# Mutating a minibinder against a bacterial DUF4250 domain-containing protein

Target sequence: MDKAGGDAHGYTVCLAQRRDEMDVSTLQRLDANILLGIINEKLRLECDGLEELLAYYDMTEDQLATRLLQIGYHYDPISNQFKAHG

Starting binder, 93 residues: QMMRLRRQYRVLRPQADAAKRKLRRRKRQSRNQILRAIIDAQVAYLDTLLGRARDYLRAGDDIDEAQDAVETLRTQLGHIQNPDLDAVEAQLQ

Predicted structure:
């Protein structure tokens, strides 16, 4: 679940508040290894698949998957995680 | 070679614990909210990687997943141990 958990006023804006720190422009500027961690945690906690994650951040698959492939990571739908090639 | 992966994990765990302490110290020094969120995400991911590796090593029934879990922990710990967070902070200006 769930809501952003615990902001007193944020009770009404939980999803928007969670997303404010990591918008698409910030994610596009981050090092790919930092990006990997952010993406995999979002997939684990809040998204049921790559399509949902891409919609959440308003990104294309090419914008995300190409960057992570450059550091050797590919999306694995079984684990719902980007995993090292191997 | 599950035993080799377990030995590797025992070396990596204290290094990961030290990296988290360093990240938390850096967070306390920063007023940049985006950088603080990035640090939180790195700590959370490292905790997730530690837990995943521990769980597969404890179960001992899937060498491929245990190998992947330990290797991911090792690789990402290397990046987290030496993050150039001052450069990241400047990039966010």
């Amino acid at each position: 679940m769930d809501k952003a958990g615990g902001d007193a006023h944020g009770y009404t804006v939980c999803l928007a508040q969670r997303r404010d720190e990591m918008d698409v422009s910030t994610l596009q500027r981050l090092d790919a290894n930092i990006l990997l961690g952010i993406i995999n945690e979002k997939l684990r906690l809040e998204c049921d698949g790559l399509e949902e994650l891409l919609a959440y951040y308003d990104m294309t698959e090419d914008q995300l998957a190409t960057r992570l492939l450059q550091i050797g990571y590919h999306y694995d739908p079984i684990s719902n995680q980007f995993k090292a090639h191997g | 070679q599950m035993m080799r992966l377990r030995r590797q994990y025992r070396v990596l765990r204290p290094q990961a614990d030290a990296a988290k302490r360093k990240l938390r110290r850096r967070k306390r020094q920063s007023r940049n909210q985006i950088l603080r969120a990035i640090i939180d995400a790195q700590v959370a991911y490292l905790d997730t990687l530690l837990g995943r590796a521990r769980d597969y090593l404890r179960a001992g029934d899937d060498i491929d997943e245990a190998q992947d879990a330990v290797e991911t922990l090792r690789t990402q710990l290397g990046h987290i141990q030496n993050p150039d967070l001052d450069a990241v902070e400047a990039q966010l200006q």

The site is mostly helical. The target offers nonpolar surface at Met22, Leu30, Ile34 and Ile38, polar and charged groups at Asn33, Asn40, Glu41 and Arg44, and strands bearing Tyr73, Gln81 and Lys83. The binder meets it mainly through helices 2 and 3.

Every structure and binding effect described here is computed rather than measured. Each candidate is made from, and compared with, the incumbent: the best design so far.

## 1. Ile38Phe/Tyr45Lys/Thr72Leu

Do these mutations give better predicted affinity than the starting design has?

Prediction: No, far poorer affinity.

Initially, binder Ile38 rests against target Met22 and Leu30, while binder Tyr45 lies over target Gly37 and hydrogen-bonds to Asn40. Glycine leaves room for a flat ring, which flexible lysine may replace poorly. The candidate has no reliable pose, however, so the cause is uncertain.

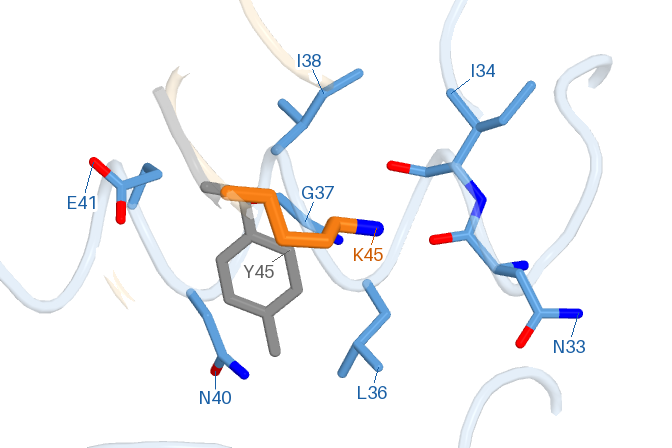
Tyr45Lys overlaid on the starting pose, with the old side chain gray, the new one orange, and target residues including Gly37 and Asn40 blue. Here and below, any dashes link polar atoms that lie close in one sampled model; a bond that most other predictions lack is treated as absent in the text.

## 2. Ile38Leu/Gln42Asp/Thr72Ile

How does this candidate stack up against the incumbent on predicted binding?

Prediction: Far behind it.

No dependable placement emerges. Leucine changes the branching of the side chain facing target Met22 and Leu30, and aspartate puts a charge where binder Gln42 grazes the target's nonpolar Ile34. Either could spoil the fit.

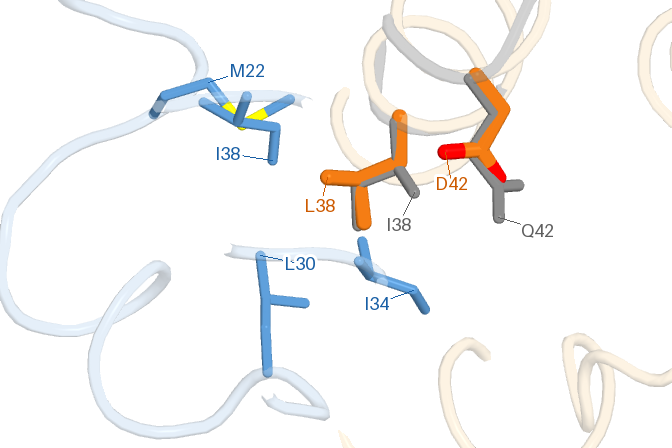
Ile38Leu/Gln42Asp overlaid on the incumbent's pose, beside target Met22, Leu30 and Ile34.

## 3. Glu65Lys/Asp68Gly/Leu92Tyr

Is modelled binding impaired by these mutations?

Prediction: Yes, impaired.

Binder Glu65 and Asp68 both form salt bridges with target Lys83, and neither replacement holds a steady contact. The new Tyr92 leans on target Arg29, but in an altered pose. Losing the charge pairing plausibly outweighs that packing.

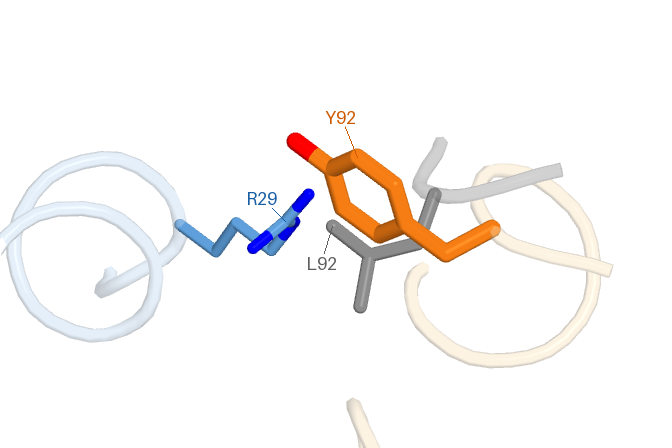
Leu92Tyr beside target Arg29, with the old binder overlaid on the new pose.

## 4. Ile38Phe/Arg52His/Gln76Glu

Is this candidate a gain, a loss or neutral for predicted binding?

Prediction: A large loss.

In the incumbent, Gln76 hydrogen-bonds to target Asn33 and sits against Leu36. Glutamate would remove a hydrogen-bond donor and add charge there, while phenylalanine might crowd target Met22 and Leu30. Without a trustworthy pose, both remain conjecture.

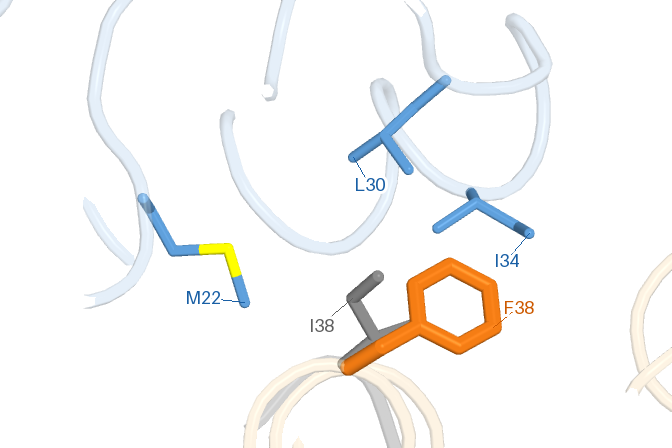
Ile38Phe overlaid on the incumbent's pose, beside target Met22, Leu30 and Ile34.

## 5. Ala16Val/Asp68Arg/Val88Leu

Do these mutations give better computed affinity than the incumbent has?

Prediction: Yes, better affinity. This candidate becomes the incumbent.

Binder position 68 trades its salt bridge for packing against target Lys83, despite the like charges. Binder Arg52 leaves that lysine and hydrogen-bonds to target Gln81, which may compensate. Binder Val16 has no steady contact, and Leu88, like the valine before it, only brushes target Leu30 and Ile34. No single mutation can take the credit.

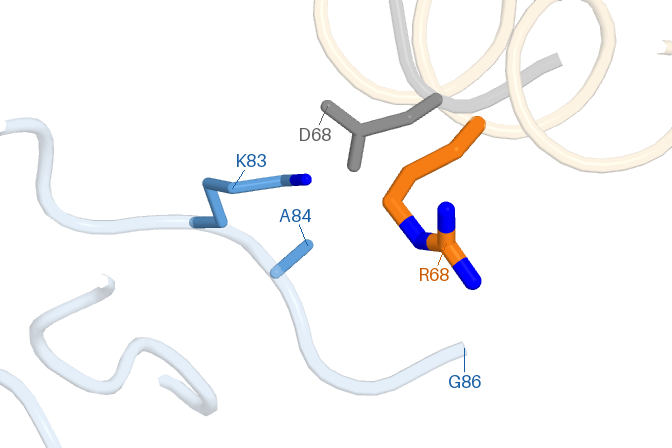
Asp68Arg with target Lys83, Ala84 and Gly86.

## 6. Leu5Phe/Ile34Pro/Tyr56His/Gln76Asn

Where does this candidate stand against the incumbent on modelled binding?

Prediction: Far behind it.

The complex cannot be modelled with confidence. Binder Ile34 had rested on target Glu21, and proline, lacking a backbone NH, may disturb helix 2. Asparagine may also be too short to keep Gln76's hydrogen bonds to target Asn33 and Tyr73.

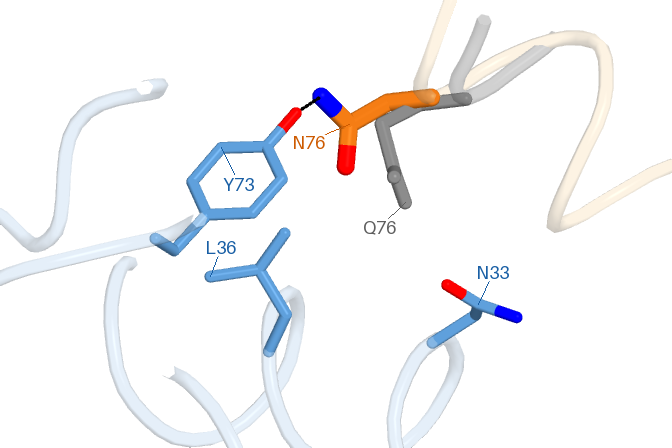
Gln76Asn with target Asn33, Leu36 and Tyr73.

## 7. Gln42Met/Tyr45Phe/Ala59Pro/Gln76Asn

Does predicted binding suffer from these mutations?

Prediction: Yes, severely.

Phenylalanine keeps binder Tyr45's ring but drops its hydroxyl, the likely partner of target Asn40. A shorter amide at 76 and a proline in helix 2 are also suspects, and there is no reliable pose to help separate them.

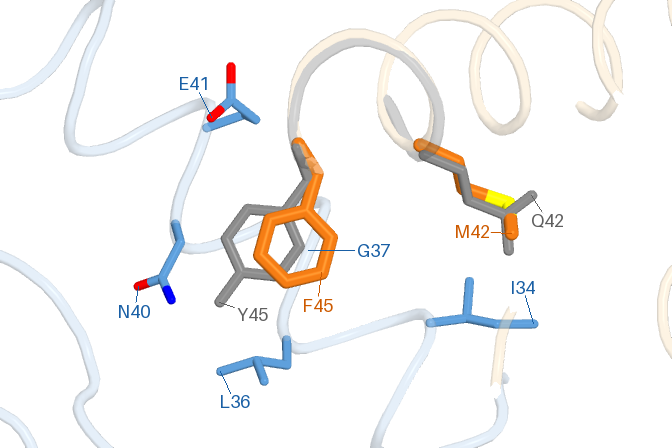
Tyr45Phe/Gln42Met overlaid on the incumbent's pose, beside target Ile34, Gly37 and Asn40.

## 8. Arg31Asp/Ala37Ile/Arg52Gln/Gln76Tyr

Gain, loss or neutral: which describes this candidate's computed binding?

Prediction: Loss.

Binder Ile37 reaches target Met22, where alanine met Glu21. However, binder Gln52 lets go of target Gln81, and Tyr76 only skims target Asn33 and Gly37. The lost hydrogen bonds may cost more than the nonpolar contact returns.

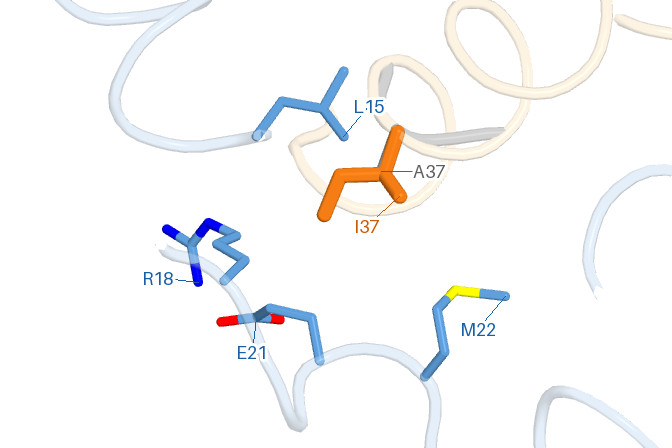
Ala37Ile beside target Glu21 and Met22, with the old binder overlaid on the new pose.

## 9. Ala18Lys/Arg68Ser/Thr72Ser/Gln76Asn

Is this candidate expected to have better affinity than the incumbent?

Prediction: No, much poorer affinity.

Three side chains on helix 3 shrink. Binder Ser68 loses target Lys83, Ser72 loses target Tyr73, and Asn76 makes neither of glutamine's hydrogen bonds. Binder Arg52 also releases target Gln81. This face seems to need reach as well as polarity.

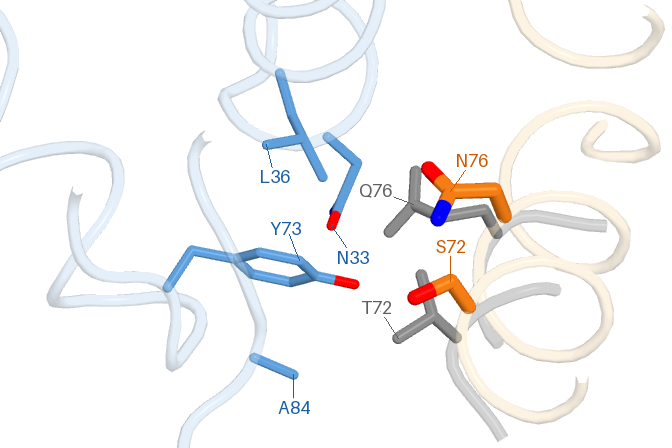
Gln76Asn/Thr72Ser with target Asn33, Leu36 and Tyr73.

## 10. Ala37Ile/Ala44Gly/Gln76Phe

How does this candidate compare with the incumbent on predicted binding?

Prediction: Roughly level. The incumbent stays.

Binder Phe76 gives up the hydrogen bonds to target Asn33 and Tyr73, Gly44 draws back from target Glu41, and the salt bridge from binder Glu65 disappears. New packing may offset these losses: binder Ile37 meets target Asp20, and binder Ile38 meets the target's own Ile38.

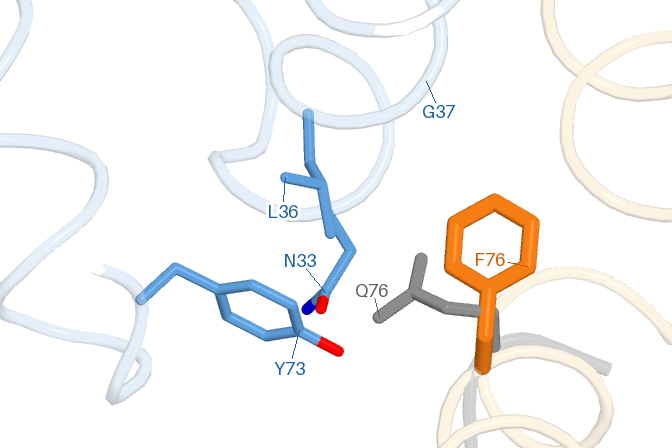
Gln76Phe with target Asn33, Leu36, Gly37 and Tyr73.

## 11. Arg31Asp/Ala37Ile/Ala44Gly

Is computed binding impaired by these mutations?

Prediction: Not at all; it is enhanced. All three are carried forward.

Binder position 37 switches from target Glu21 to Met22, a natural partner for isoleucine. Binder Gly44 eases off target Glu41, and Asp31 has no lasting contact. Candidates 8 and 10 also carry Ile37 but replace Gln76, so keeping that glutamine may let a benefit show, though no comparison isolates it.

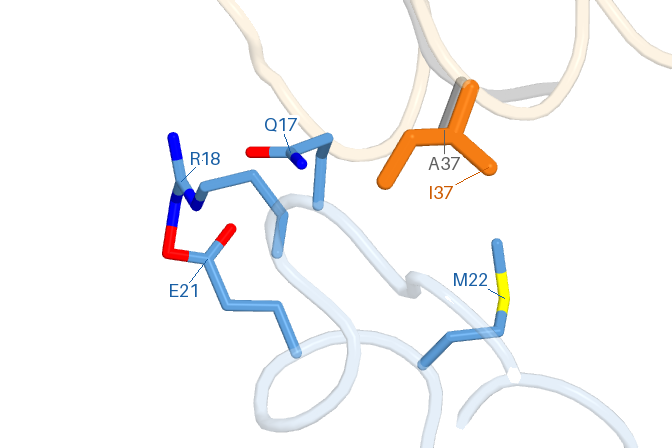
Ala37Ile with target Gln17, Arg18, Glu21 and Met22.

## 12. Ile37Leu/Tyr45Asn/Thr48Arg

Does this candidate count as gain, loss or neutral for modelled binding?

Prediction: A large loss.

Its placement is unresolved. Asparagine probably cannot cover target Leu36, Gly37 and Asn40 as tyrosine does. Binder Thr48 had hydrogen-bonded to target Glu41 and Arg44, and arginine would bring bulk and a like charge beside the latter.

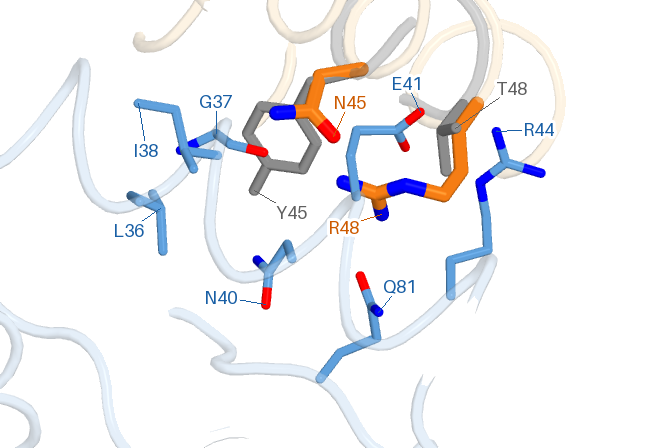
Tyr45Asn/Thr48Arg overlaid on the incumbent's pose, beside target Asn40, Glu41 and Arg44.

## 13. Leu5Phe/Gln67Arg/Arg68Asp/Pro83Ala

Do these mutations improve on the incumbent's predicted affinity?

Prediction: Yes, better affinity. This candidate takes over as incumbent.

Restoring binder Asp68 removes a positive charge beside target Lys83, but also the packing there and a hydrogen bond to target Ala84's backbone. Binder Arg52 loses target Gln81, and none of the four new residues touches the target steadily. Reduced repulsion or changes within the binder may help; the contacts alone do not explain the gain.

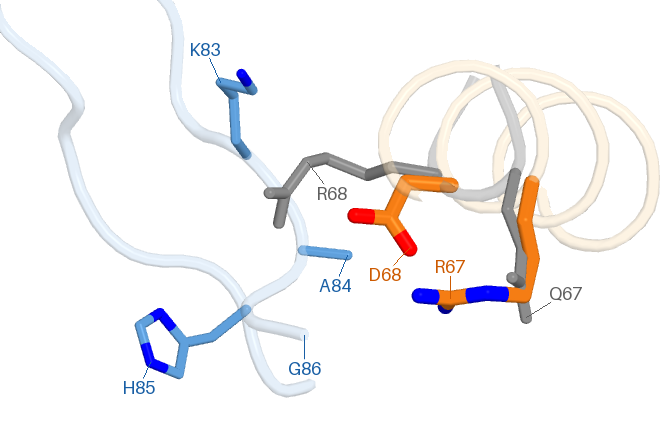
Arg68Asp/Gln67Arg with target Lys83, Ala84 and His85.

## 14. Ile37Tyr/Gln42Val/Tyr45His

How does this candidate stack up against the incumbent on computed binding?

Prediction: Far behind it.

The pose shifts. Binder Tyr37 meets target Thr26 instead of Met22, Val42 cannot make glutamine's hydrogen bond to the backbone of target Ile34, and His45 stays on target Gly37 but loses Asn40. Those polar links may help hold helix 2 in register.

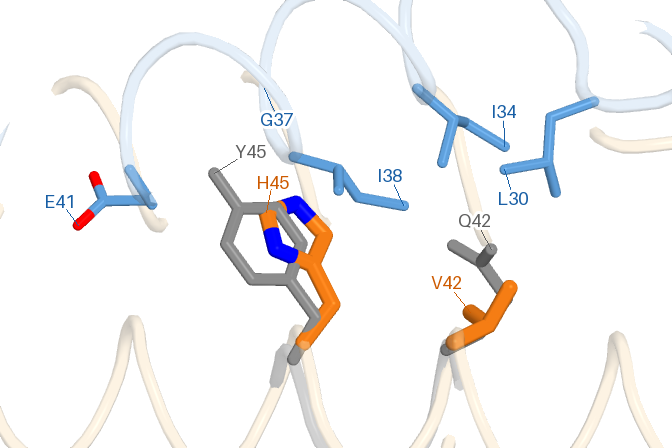
Tyr45His/Gln42Val beside target Leu30, Ile34 and Gly37, with the old binder overlaid on the new pose.

## 15. Ile37Met/Ala41Leu/Arg52His

Are these mutations expected to weaken binding?

Prediction: Yes, greatly.

Binder Ala41 fits against target Ile38, and leucine also reaches target Met22 and Leu30. Yet the binder sits differently, with Met37 on target Glu21 and His52 hydrogen-bonded to target Glu41. Extra bulk at 41 may push the helix out of place even as it adds contacts.

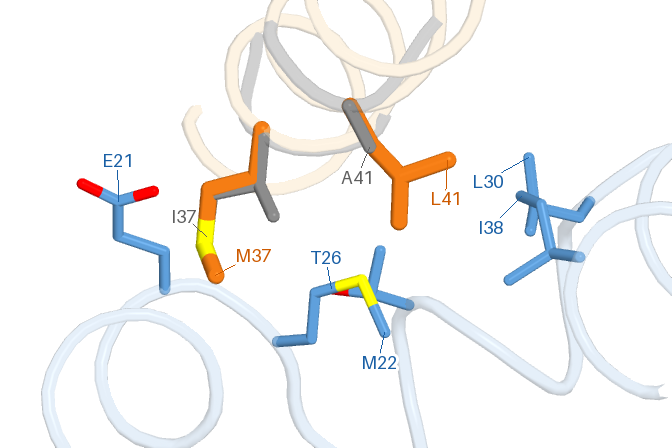
Ala41Leu/Ile37Met beside target Glu21, Met22, Leu30 and Ile38, with the old binder overlaid on the new pose.

## 16. Ile34Gln/Ile38Trp/Gln42Thr/Tyr45Ser

Is the predicted effect on binding a gain, a loss or neutral?

Prediction: A large loss.

No convincing pose remains. Two binder isoleucines that touched target Met22 become a polar amide and a bulky ring, while positions 42 and 45 get shorter side chains. Helix 2 probably loses packing and hydrogen bonds together.

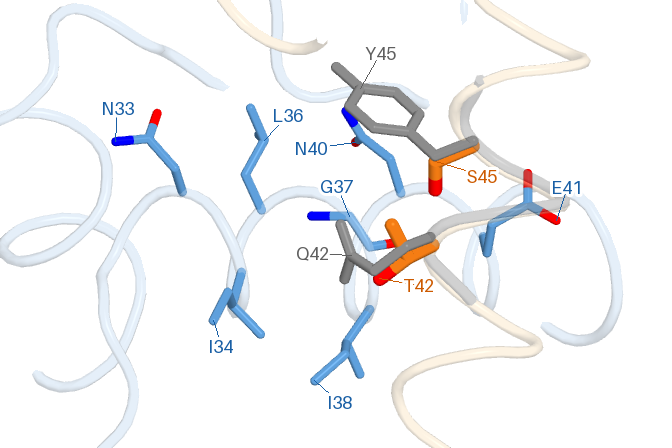
Tyr45Ser/Gln42Thr overlaid on the incumbent's pose, beside target Ile34, Gly37 and Asn40.

## 17. Ile37Val/Leu88Arg/Leu92Tyr

Does this candidate have better modelled affinity than the incumbent?

Prediction: No, far poorer affinity.

Binder Arg88 and Tyr92 both engage target Arg29, but Val37 loses target Met22, and binder Gln42 and Gln91 lose hydrogen bonds to the target's backbone. Valine may be too short, and arginine may suit the neighborhood of target Leu30 and Ile34 less well than leucine does.

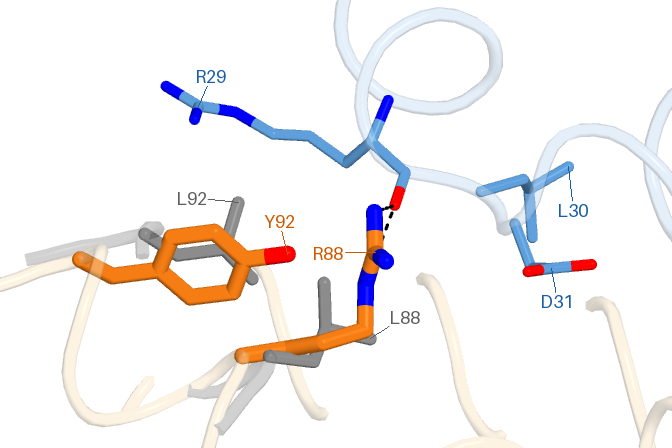
Leu88Arg/Leu92Tyr beside target Arg29 and Leu30, with the old binder overlaid on the new pose.

## 18. Ile38Val/Ala41Ile/Arg52Glu/Glu65Phe

Where does this candidate fall relative to the incumbent on predicted binding?

Prediction: Far behind it.

Binder Val38 leaves target Met22 and Leu30 for target Ile38, and the larger Ile41 extends to target Glu41. Binder Phe65 forfeits a salt bridge, while Glu52 and Asp68 gain bridges to target Arg44 and Lys83, respectively. These apparently cannot repay the altered packing and the hydrogen bonds lost from binder Thr48 and Gln76.

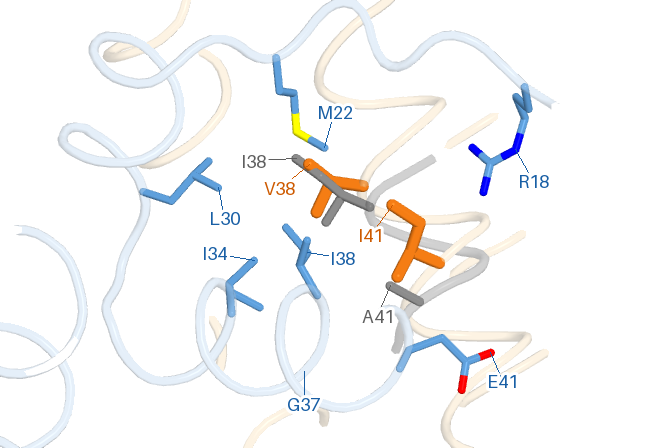
Ile38Val/Ala41Ile with target Met22, Leu30, Ile38 and Glu41.

## 19. Val16Ala/Asp31Arg/Gly44Ala/Leu88Val

Is predicted binding impaired by restoring these starting residues?

Prediction: Yes, impaired.

Binder Ala44 regains packing against target Glu41, while Gln42 loses its hydrogen bond to target Ile34's backbone. Binder position 88 still only grazes the target, and 16 and 31 have no steady contact. The incumbent's four residues appear useful as a group, but their individual shares are unknown.

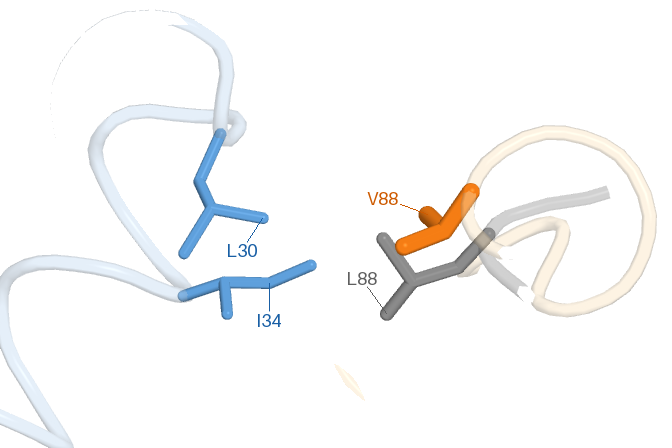
Leu88Val with target Leu30 and Ile34.

## The resulting design

Candidate 13 is the best overall, with predicted binding far better than the start's. It carries Leu5Phe/Ala16Val/Arg31Asp/Ala37Ile/Ala44Gly/Gln67Arg/Pro83Ala/Val88Leu.

Final sequence: QMMRFRRQYRVLRPQVDAAKRKLRRRKRQSDNQILRIIIDAQVGYLDTLLGRARDYLRAGDDIDEARDAVETLRTQLGHIQNADLDALEAQLQ

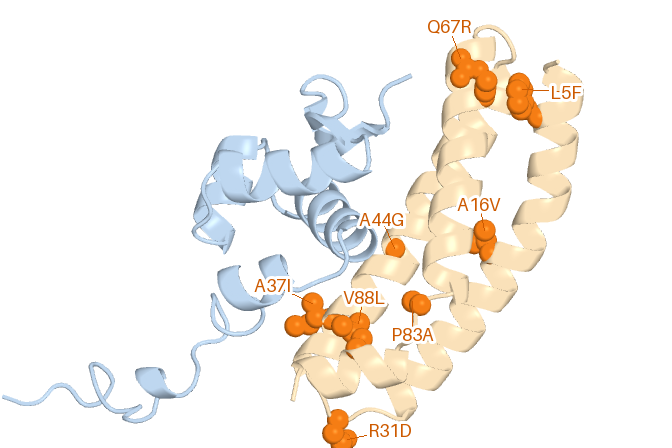
The final complex, with the target pale blue, the binder pale orange, and side chains that differ from the start as orange spheres.

## What this target wants from a binder

The predictions favor closely fitted nonpolar side chains on binder helix 2: isoleucines at 34, 37 and 38 around target Met22, with the last also reaching Leu30, and a small alanine at 41 against target Ile38. Further along, they favor Gln42 for a hydrogen bond to the target's backbone, Tyr45 to cover target Gly37 and bond to Asn40, and a compact Thr48 for target Glu41 and Arg44.

On helix 3, they favor an acidic Glu65 opposite target Lys83 and the long amide of Gln76 for target Asn33 and Tyr73, although one candidate with Phe76 holds level. Binder His79 against target Asn33 and Gln91 at target Arg29 complete the interface. Binder position 68 shows no simple charge preference, since gains accompany both arginine and aspartate.

The predictions disfavor replacing binder Ile38 or Tyr45, enlarging Ala41, shortening Gln76, and putting proline in helix 2. Because mutations always come in groups, each warning is an inference. Across the candidates, new salt bridges or extra packing seldom make up for disturbing the modelled fit of helix 2.